# Redesigning a nanobody against a Cellvibrio DUF3997 protein

The target was a DUF3997 domain-containing protein from an unclassified Cellvibrio, possibly just one domain of it. Its binding site was formed mainly of strands and neighboring loops.

Target sequence: MKRVLLLFFAFFLSGCDSGTEWRDGKYEVIWIDTPGLSLNLNVGDGASVERVPPNVVAVGGNSHYIVVKQSNIKSKEIAYFYLEKEKDNIYKNANEIMKGPLSEAKFIELSRRLGLPKFTKEFHY

Starting nanobody: QVQLVESGGGLVQAGGSLRLSCAASGSVSNIKMMGWYRQAPGKQRELVAAITSSGNTIYADSVKGRFTLSRDNAKNTVYLQMNSLKPEDTAVYYCNVQLRRLYWGQGTQVTVSS

Folding the sequences together gives this model.
Amino acid sequence: MKRVLLLFFAFFLSGCDSGTEWRDGKYEVIWIDTPGLSLNLNVGDGASVERVPPNVVAVGGNSHYIVVKQSNIKSKEIAYFYLEKEKDNIYKNANEIMKGPLSEAKFIELSRRLGLPKFTKEFHY
Amino acid sequence: QVQLVESGGGLVQAGGSLRLSCAASGSVSNIKMMGWYRQAPGKQRELVAAITSSGNTIYADSVKGRFTLSRDNAKNTVYLQMNSLKPEDTAVYYCNVQLRRLYWGQGTQVTVSS
Repeated sequence: MKRVLLLFFAFFLSGCDSGTEWRDGKYEVIWIDTPGLSLNLNVGDGASVERVPPNVVAVGGNSHYIVVKQSNIKSKEIAYFYLEKEKDNIYKNANEIMKGPLSEAKFIELSRRLGLPKFTKEFHY
Repeated sequence: QVQLVESGGGLVQAGGSLRLSCAASGSVSNIKMMGWYRQAPGKQRELVAAITSSGNTIYADSVKGRFTLSRDNAKNTVYLQMNSLKPEDTAVYYCNVQLRRLYWGQGTQVTVSS
């Protein structure tokens, strides 16, 4: 088999590993659709609801917060998001909970003030 | 490989009721969750109600007590009974089925007139 064909199959196969690439409690970075990873909240029975749509490129968490770096699928612009774990639950929609999209400058300011976690996992597309 | 058939939308006066149904067929042996989202013009799609494979139900705060989700497991079908409808419930309602991927219905319009 040619190396090019193996690379294409390996790319798709690497994205099918249970769909979970990172986890912090009920929060998961998962591959649900063919392109791109999203941040989701696990609602039980292996089901989840979306918090940050694709393409998630970095994530981190601590006891109080989740932070997300996202590359917009269309524009490729980088945006930052965070959430407070205590304020989130399965009965809320993402627009009630997620803070963002934020510029990098605004995210750095908020990170210092709130004690937001560092990004500890990166994803490459 | 998954087909969703939605029905039950329409126009209703405030205070009225509608019942939505969504039947899933095809490669549906491991459904994790079935439910309904809605999207009003200019707004983001939002979860309305969902039921997991073990029978746990989720309702958005805005519909709790007015909407009831039920499931017929033998037919892989969910029903949304919508009572005490308000103009703010006006939206396109989308069936959503979660397996390893998300599957969406084509949407059914619900319009609640005052």

Numbering runs sequentially along each chain. The nanobody initially lay across the target's Val43–Ser48 stretch, with its CDR3 loop reaching Ile32 and its framework meeting Lys92 and Asn93.

All structures and outcomes here were computed, and no affinity was measured. Each step altered the parent, meaning the best design so far. Swapped residues belong to the nanobody, and their contact partners to the target.

## Step 1. Y59L + R101V + L102M

Tyr59 in CDR2 grazed the target's Tyr91. In CDR3, Arg101 brushed Trp31 and Ile32, and Leu102 packed against Ile32. The swaps were expected to improve binding, and this design became the parent.

The pose shifted. Leu59 had no lasting partner, but Val101 packed against Trp31 and Ile32. Met102 lay against Ile30, Ile32 and Ser48 and formed backbone-to-backbone hydrogen bonds with Trp31 and Asp33. The nanobody's Tyr37 also reached the target's Glu50. A closer fit to the hydrophobic patch probably helped, though no swap could be credited alone.

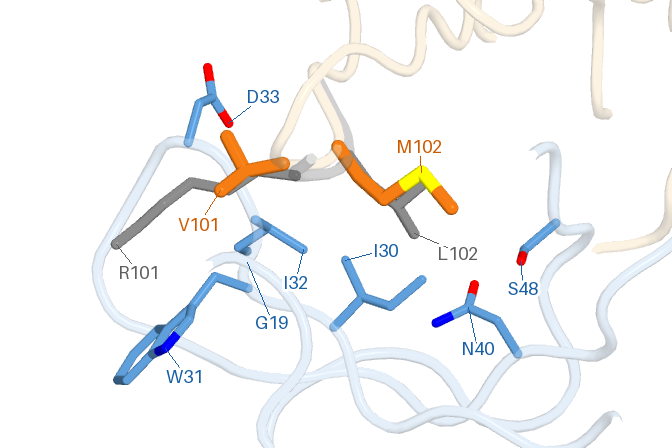
L102M and R101V near target Ile30–Asp33, with the old binder laid onto the new pose, old side chains gray, new ones orange and target residues blue. Throughout, dashed lines are the polar contacts of just the one model drawn; the text follows the consensus of the predictions, so the two can differ.

## Step 2. T52K + S54N + I58M

In CDR2, Thr52 and Ser54 hydrogen-bonded to the target's Asp45, while Ile58 rested on Val43. Predicted binding after these swaps was far worse than the parent's.

The pose changed, and none of the new residues held a contact. Two short hydroxyl side chains may have suited Asp45 better than longer ones, despite lysine's complementary charge.

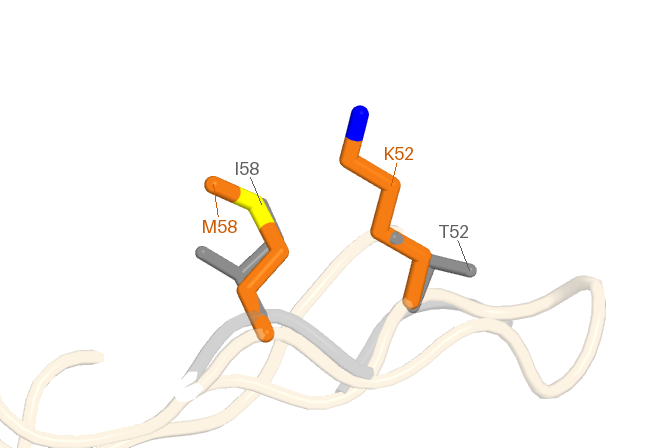
T52K and I58M, with the old binder laid onto the new pose.

## Step 3. K32A + R100T + Y103L

Lys32 in CDR1 lay against the target's Gly46. In CDR3, Arg100 skimmed Asp17–Gly19 and Ile30, and Tyr103 packed against Asp33. The combination was predicted to be strongly unfavorable.

Ala32 touched Gly46 and Ala47, but Thr100 had no stable partner and Leu103 hardly reached Asp33. The nanobody's Asn56 and Gln98 lost hydrogen bonds to Asp45 and Gly46, respectively, suggesting wider loosening.

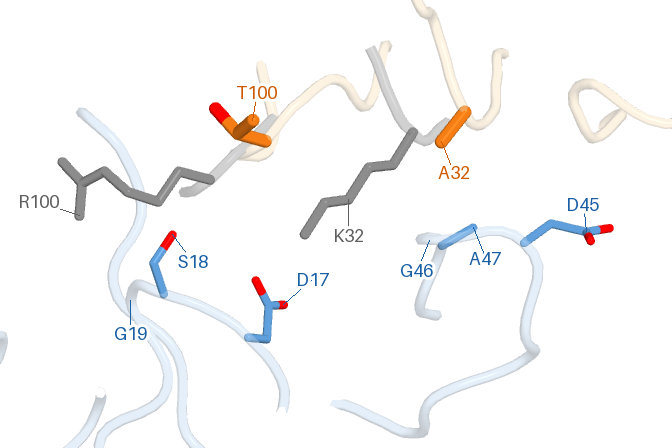
K32A and R100T beside target Asp17–Gly19 and Asp45–Ala47.

## Step 4. S53K

Ser53 in CDR2 only brushed the target's Asp45. Computed against the parent, the swap was negative for binding.

Lys53 found no lasting partner, even with an acid nearby. The framework gained contacts elsewhere, so the contacts did not readily explain the decline.

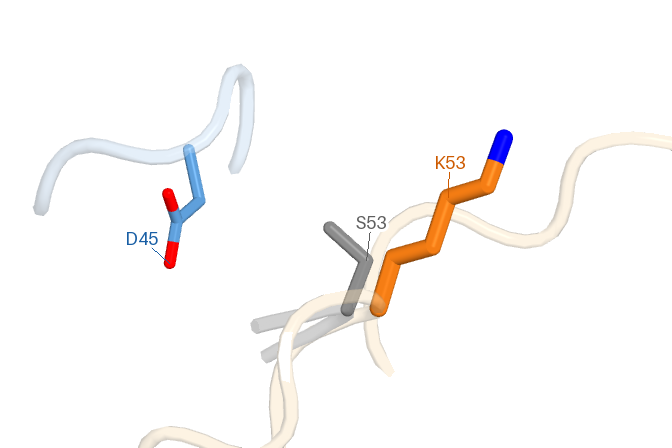
S53K beside target Asp45.

## Step 5. Q98I

Gln98 in CDR3 hydrogen-bonded to the backbone of the target's Gly46 and Ser48 and packed against Ala47. Isoleucine was expected to weaken binding greatly.

In a different pose, Ile98 merely grazed Val43 and Ala47–Val49. A hydrocarbon side chain cannot hydrogen-bond, so the swap probably removed an anchor.

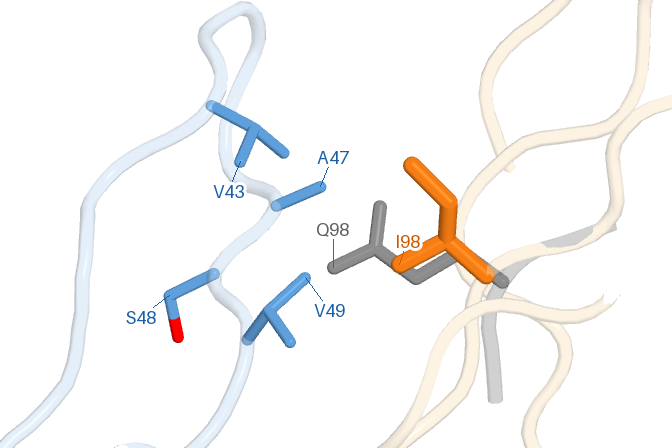
Q98I near target Val43 and Ala47–Val49, with the old binder laid onto the new pose.

## Step 6. N56R

Asn56 in CDR2 hydrogen-bonded to the target's Asp45. Predicted binding after N56R was better than the parent's, and the swap was carried forward.

Arg56 formed a salt bridge with Asp45 and a hydrogen bond to the Val43 backbone. Its length and positive charge probably suited this acidic turn.

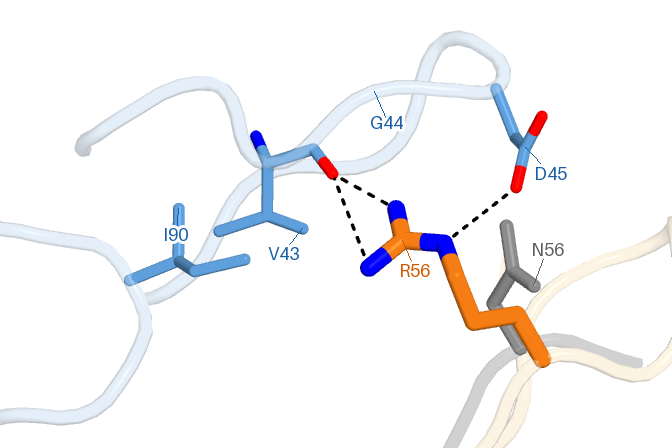
N56R beside target Val43–Asp45 and Ile90.

## Step 7. K32T + V101P + Y103L

Lys32 rested on the target's Gly46, Val101 on Trp31 and Ile32, and Tyr103 on Asp33. The set was modelled as highly unfavorable for binding.

Thr32 added a hydrogen bond to the Gly46 backbone, but Pro101 traded Trp31 for Asp33, which Leu103 scarcely touched. The nanobody's Met102 also left Ile30. Proline's rigidity may have distorted CDR3, though it was not tested alone.

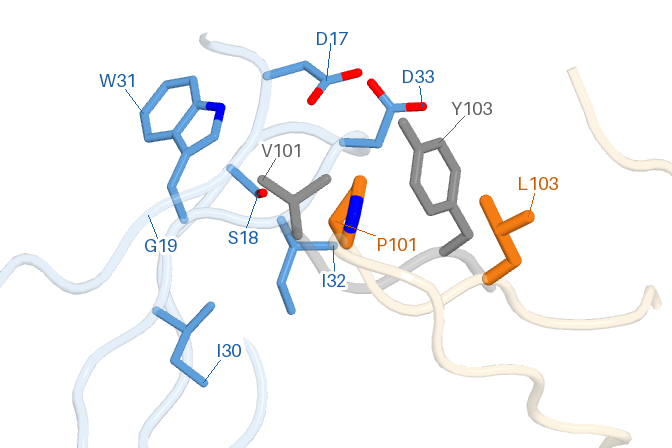
V101P and Y103L near target Asp17–Gly19 and Ile30–Asp33.

## Step 8. S54F

Ser54 hydrogen-bonded to the target's Asp45. Relative to the parent, the computed outcome was negative for binding.

Phe54 packed against Asp45 instead, and the nanobody's Gln98 lost its bond to Gly46. A bulky nonpolar ring was probably a poor neighbor for a carboxylate.

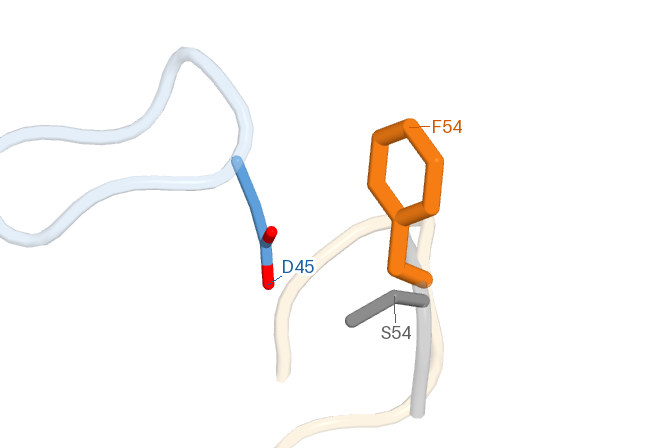
S54F beside target Asp45.

## Step 9. M102E

Met102 packed against the target's Ile30, Ile32 and Ser48, with backbone bonds to Trp31 and Asp33. Glutamate was expected to weaken binding sharply.

Glu102 kept only the Ile32 contact, and both backbone bonds disappeared. A negative charge likely fitted badly among the isoleucines and near Asp33.

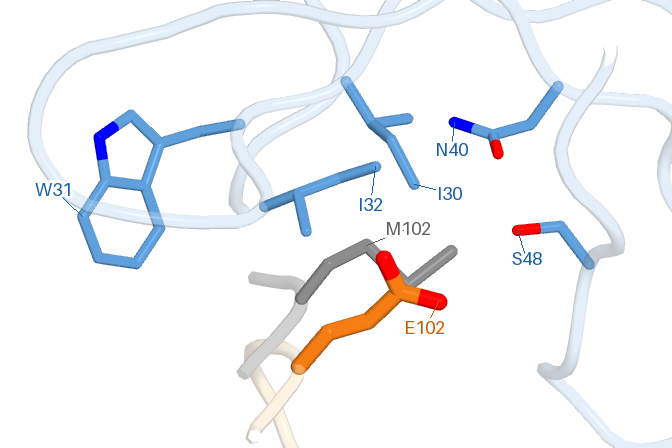
M102E near target Ile30–Ile32, Asn40 and Ser48.

## Step 10. K32Y + R100K + Y103F

Lys32 lay on the target's Gly46 and Tyr103 on Asp33, while Arg100 skimmed Asp17, Gly19 and Ile30. Modelled binding after these swaps was worse than the parent's.

Tyr32 and Phe103 kept the same partners, and Lys100 remained peripheral. Such similar contacts left the decline unexplained.

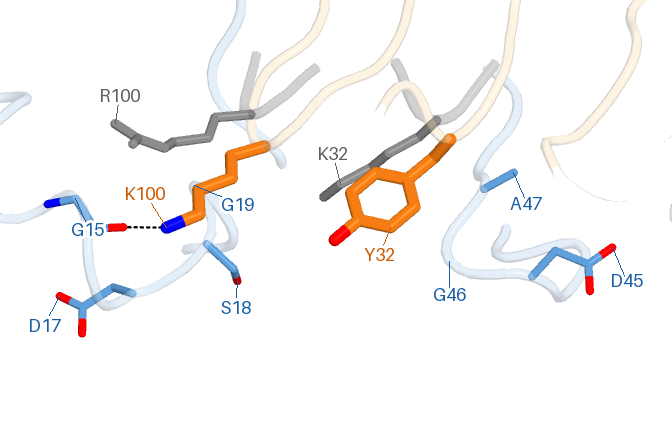
R100K and K32Y near target Asp17–Gly19 and Asp45–Ala47.

## Step 11. K32N + I58M + V101E

Lys32 touched the target's Gly46, Ile58 touched Val43, and Val101 packed against Trp31 and Ile32. Together, the swaps were predicted to be unfavorable.

Asn32 hydrogen-bonded to the Gly46 backbone, and Met58 reached both Val43 and Val49. Glu101, however, lost Ile32, and the nanobody's Gln98 lost its Gly46 bond. Placing an acid beside the hydrophobic patch may have outweighed the gains.

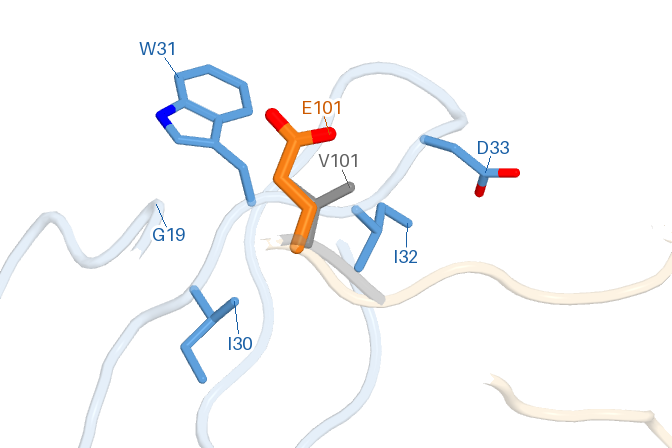
V101E near target Gly19 and Ile30–Asp33.

## Step 12. M33H + T52K + R100N

Met33 in CDR1 packed against the target's Ala47 and Val49. Thr52 hydrogen-bonded to Asp45 and touched Ala47, while Arg100 brushed Asp17, Gly19 and Ile30. Against the parent, the computed result was strongly negative for binding.

No reliable pose emerged, so new contacts could not be assigned. T52K also featured in step 2, hinting that lysine was too long here, but it was never isolated.

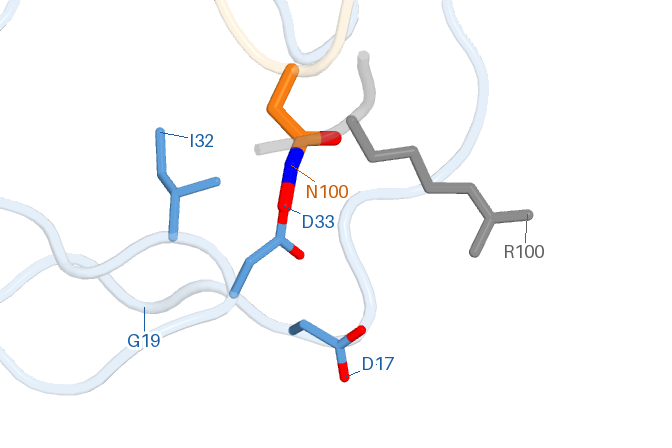
R100N near target Asp17, Gly19, Ile32 and Asp33.

## Step 13. S54G + R56K + R100A

Ser54 and Arg56 both engaged the target's Asp45, Arg56 also bonded to the Val43 backbone, and Arg100 made only glancing contacts. The swaps were expected to leave binding about as it was, and the parent stayed.

Gly54 hardly touched Asp45, Lys56 kept the Val43 bond without the salt bridge, and Ala100 stayed peripheral. Neither lost interaction with Asp45 therefore seemed essential. Step 8 may have reflected phenylalanine's bulk more than the missing hydroxyl.

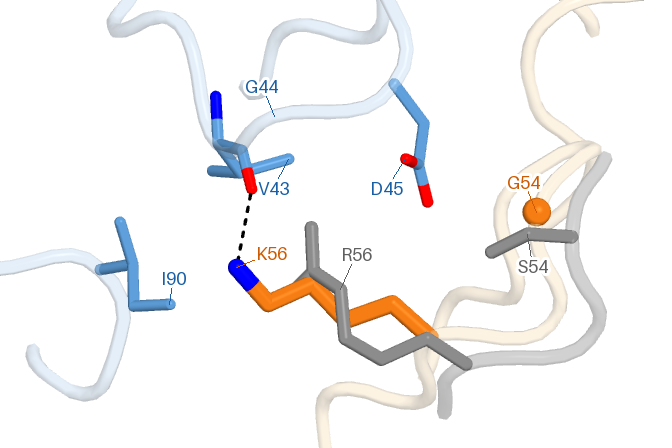
R56K and S54G beside target Val43–Asp45 and Ile90.

## Step 14. I58R

Ile58 packed against the target's Val43. Predicted binding after I58R fell far below the parent's.

The complex could not be modelled with confidence. A long, charged side chain probably did not suit this hydrophobic contact, which methionine had preserved in step 11.

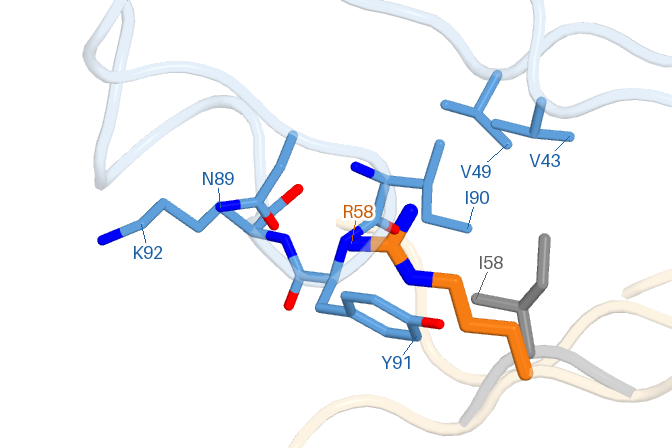
I58R near target Val43, Val49 and Asn89–Lys92, with the variant laid onto the earlier design's pose.

## Step 15. L59Y + V101K + M102F

Leu59 had no regular partner, while Val101 and Met102 covered the target's Ile30–Asp33 and Met102 also reached Ser48. The combination was predicted to be very unfavorable.

Tyr59 grazed Tyr91, and Lys101 left Trp31 and Ile32 for Asp33. Phe102 still packed against both isoleucines but lost Ser48 and the backbone bonds. Hydrophobic contact at 102 was apparently not enough to preserve the CDR3 fit.

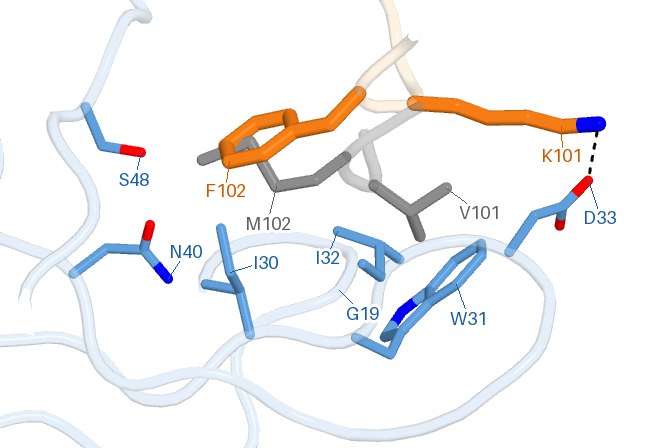
M102F and V101K near target Ile30–Asp33 and Ser48.

## Step 16. R56Y + Q98L + V101Y

Arg56 held the target's Val43 and Asp45, Gln98 bonded to Gly46 and Ser48, and Val101 lay on Trp31 and Ile32. Compared with the parent, the computed outcome was markedly negative for binding.

Tyr56 hydrogen-bonded to Tyr91 instead, Leu98 kept only its Ala47 packing, and Tyr101 added Gly19. Losing the polar anchors at 56 and 98 was the likeliest cause.

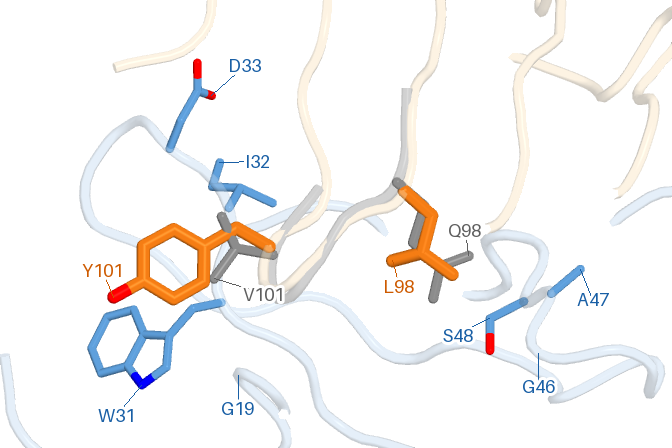
V101Y and Q98L near target Gly19, Trp31–Asp33 and Gly46–Ser48.

## Step 17. Q98N

Gln98 bridged the backbone of the target's Gly46 and Ser48, across Ala47. Asparagine was expected to weaken binding substantially.

Asn98 retained Ala47 and the Ser48 bond but missed Gly46. It offered the same amide on a side chain one carbon shorter, suggesting that reach mattered as well as chemistry.

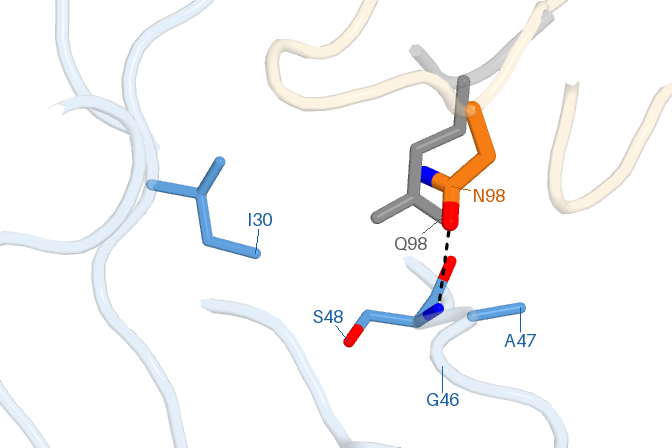
Q98N near target Ile30 and Gly46–Ser48.

## The best design and what the target favors

The best design came from step 6 and carried N56R + Y59L + R101V + L102M. It was predicted to bind far better than the starting nanobody, with a confidently modelled interface.

Final nanobody: QVQLVESGGGLVQAGGSLRLSCAASGSVSNIKMMGWYRQAPGKQRELVAAITSSGRTILADSVKGRFTLSRDNAKNTVYLQMNSLKPEDTAVYYCNVQLRVMYWGQGTQVTVSS

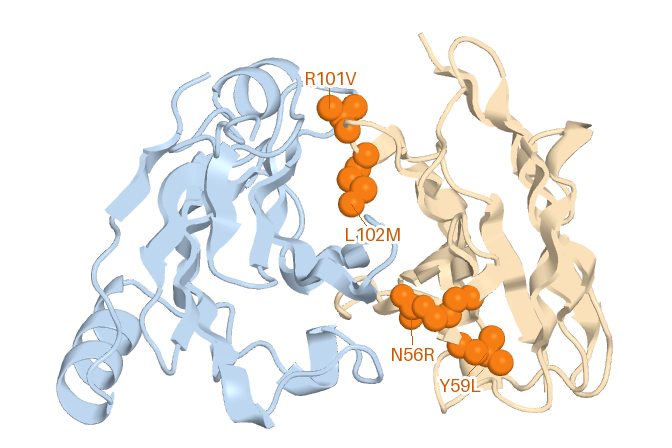
The final complex, with the target pale blue, the binder pale orange and side chains differing from the start as orange spheres.

In CDR3, the predictions favor glutamine at 98 to span the target's Gly46 and Ser48 backbone. They also favor hydrophobic residues at 101 and 102, best seen with valine and methionine, covering Ile30–Ile32 while preserving the backbone bonds to Trp31 and Asp33.

In CDR2, they favor a long, positive side chain at 56 that reaches the Val43 backbone, small residues at 52–54 beside Asp45, and a hydrophobic residue at 58 against Val43. Nanobody position 100 appears peripheral. The framework adds support through Tyr37 and Arg45 at the target's Glu50, and Glu46 and Leu47 at its Asn93.

The predictions argue against shortening Gln98 or making it nonpolar, putting charge at 58 or 102, and crowding the target's Asp45 with bulky side chains. Charge or proline at 101 also looks risky, although those swaps were tried only in combination.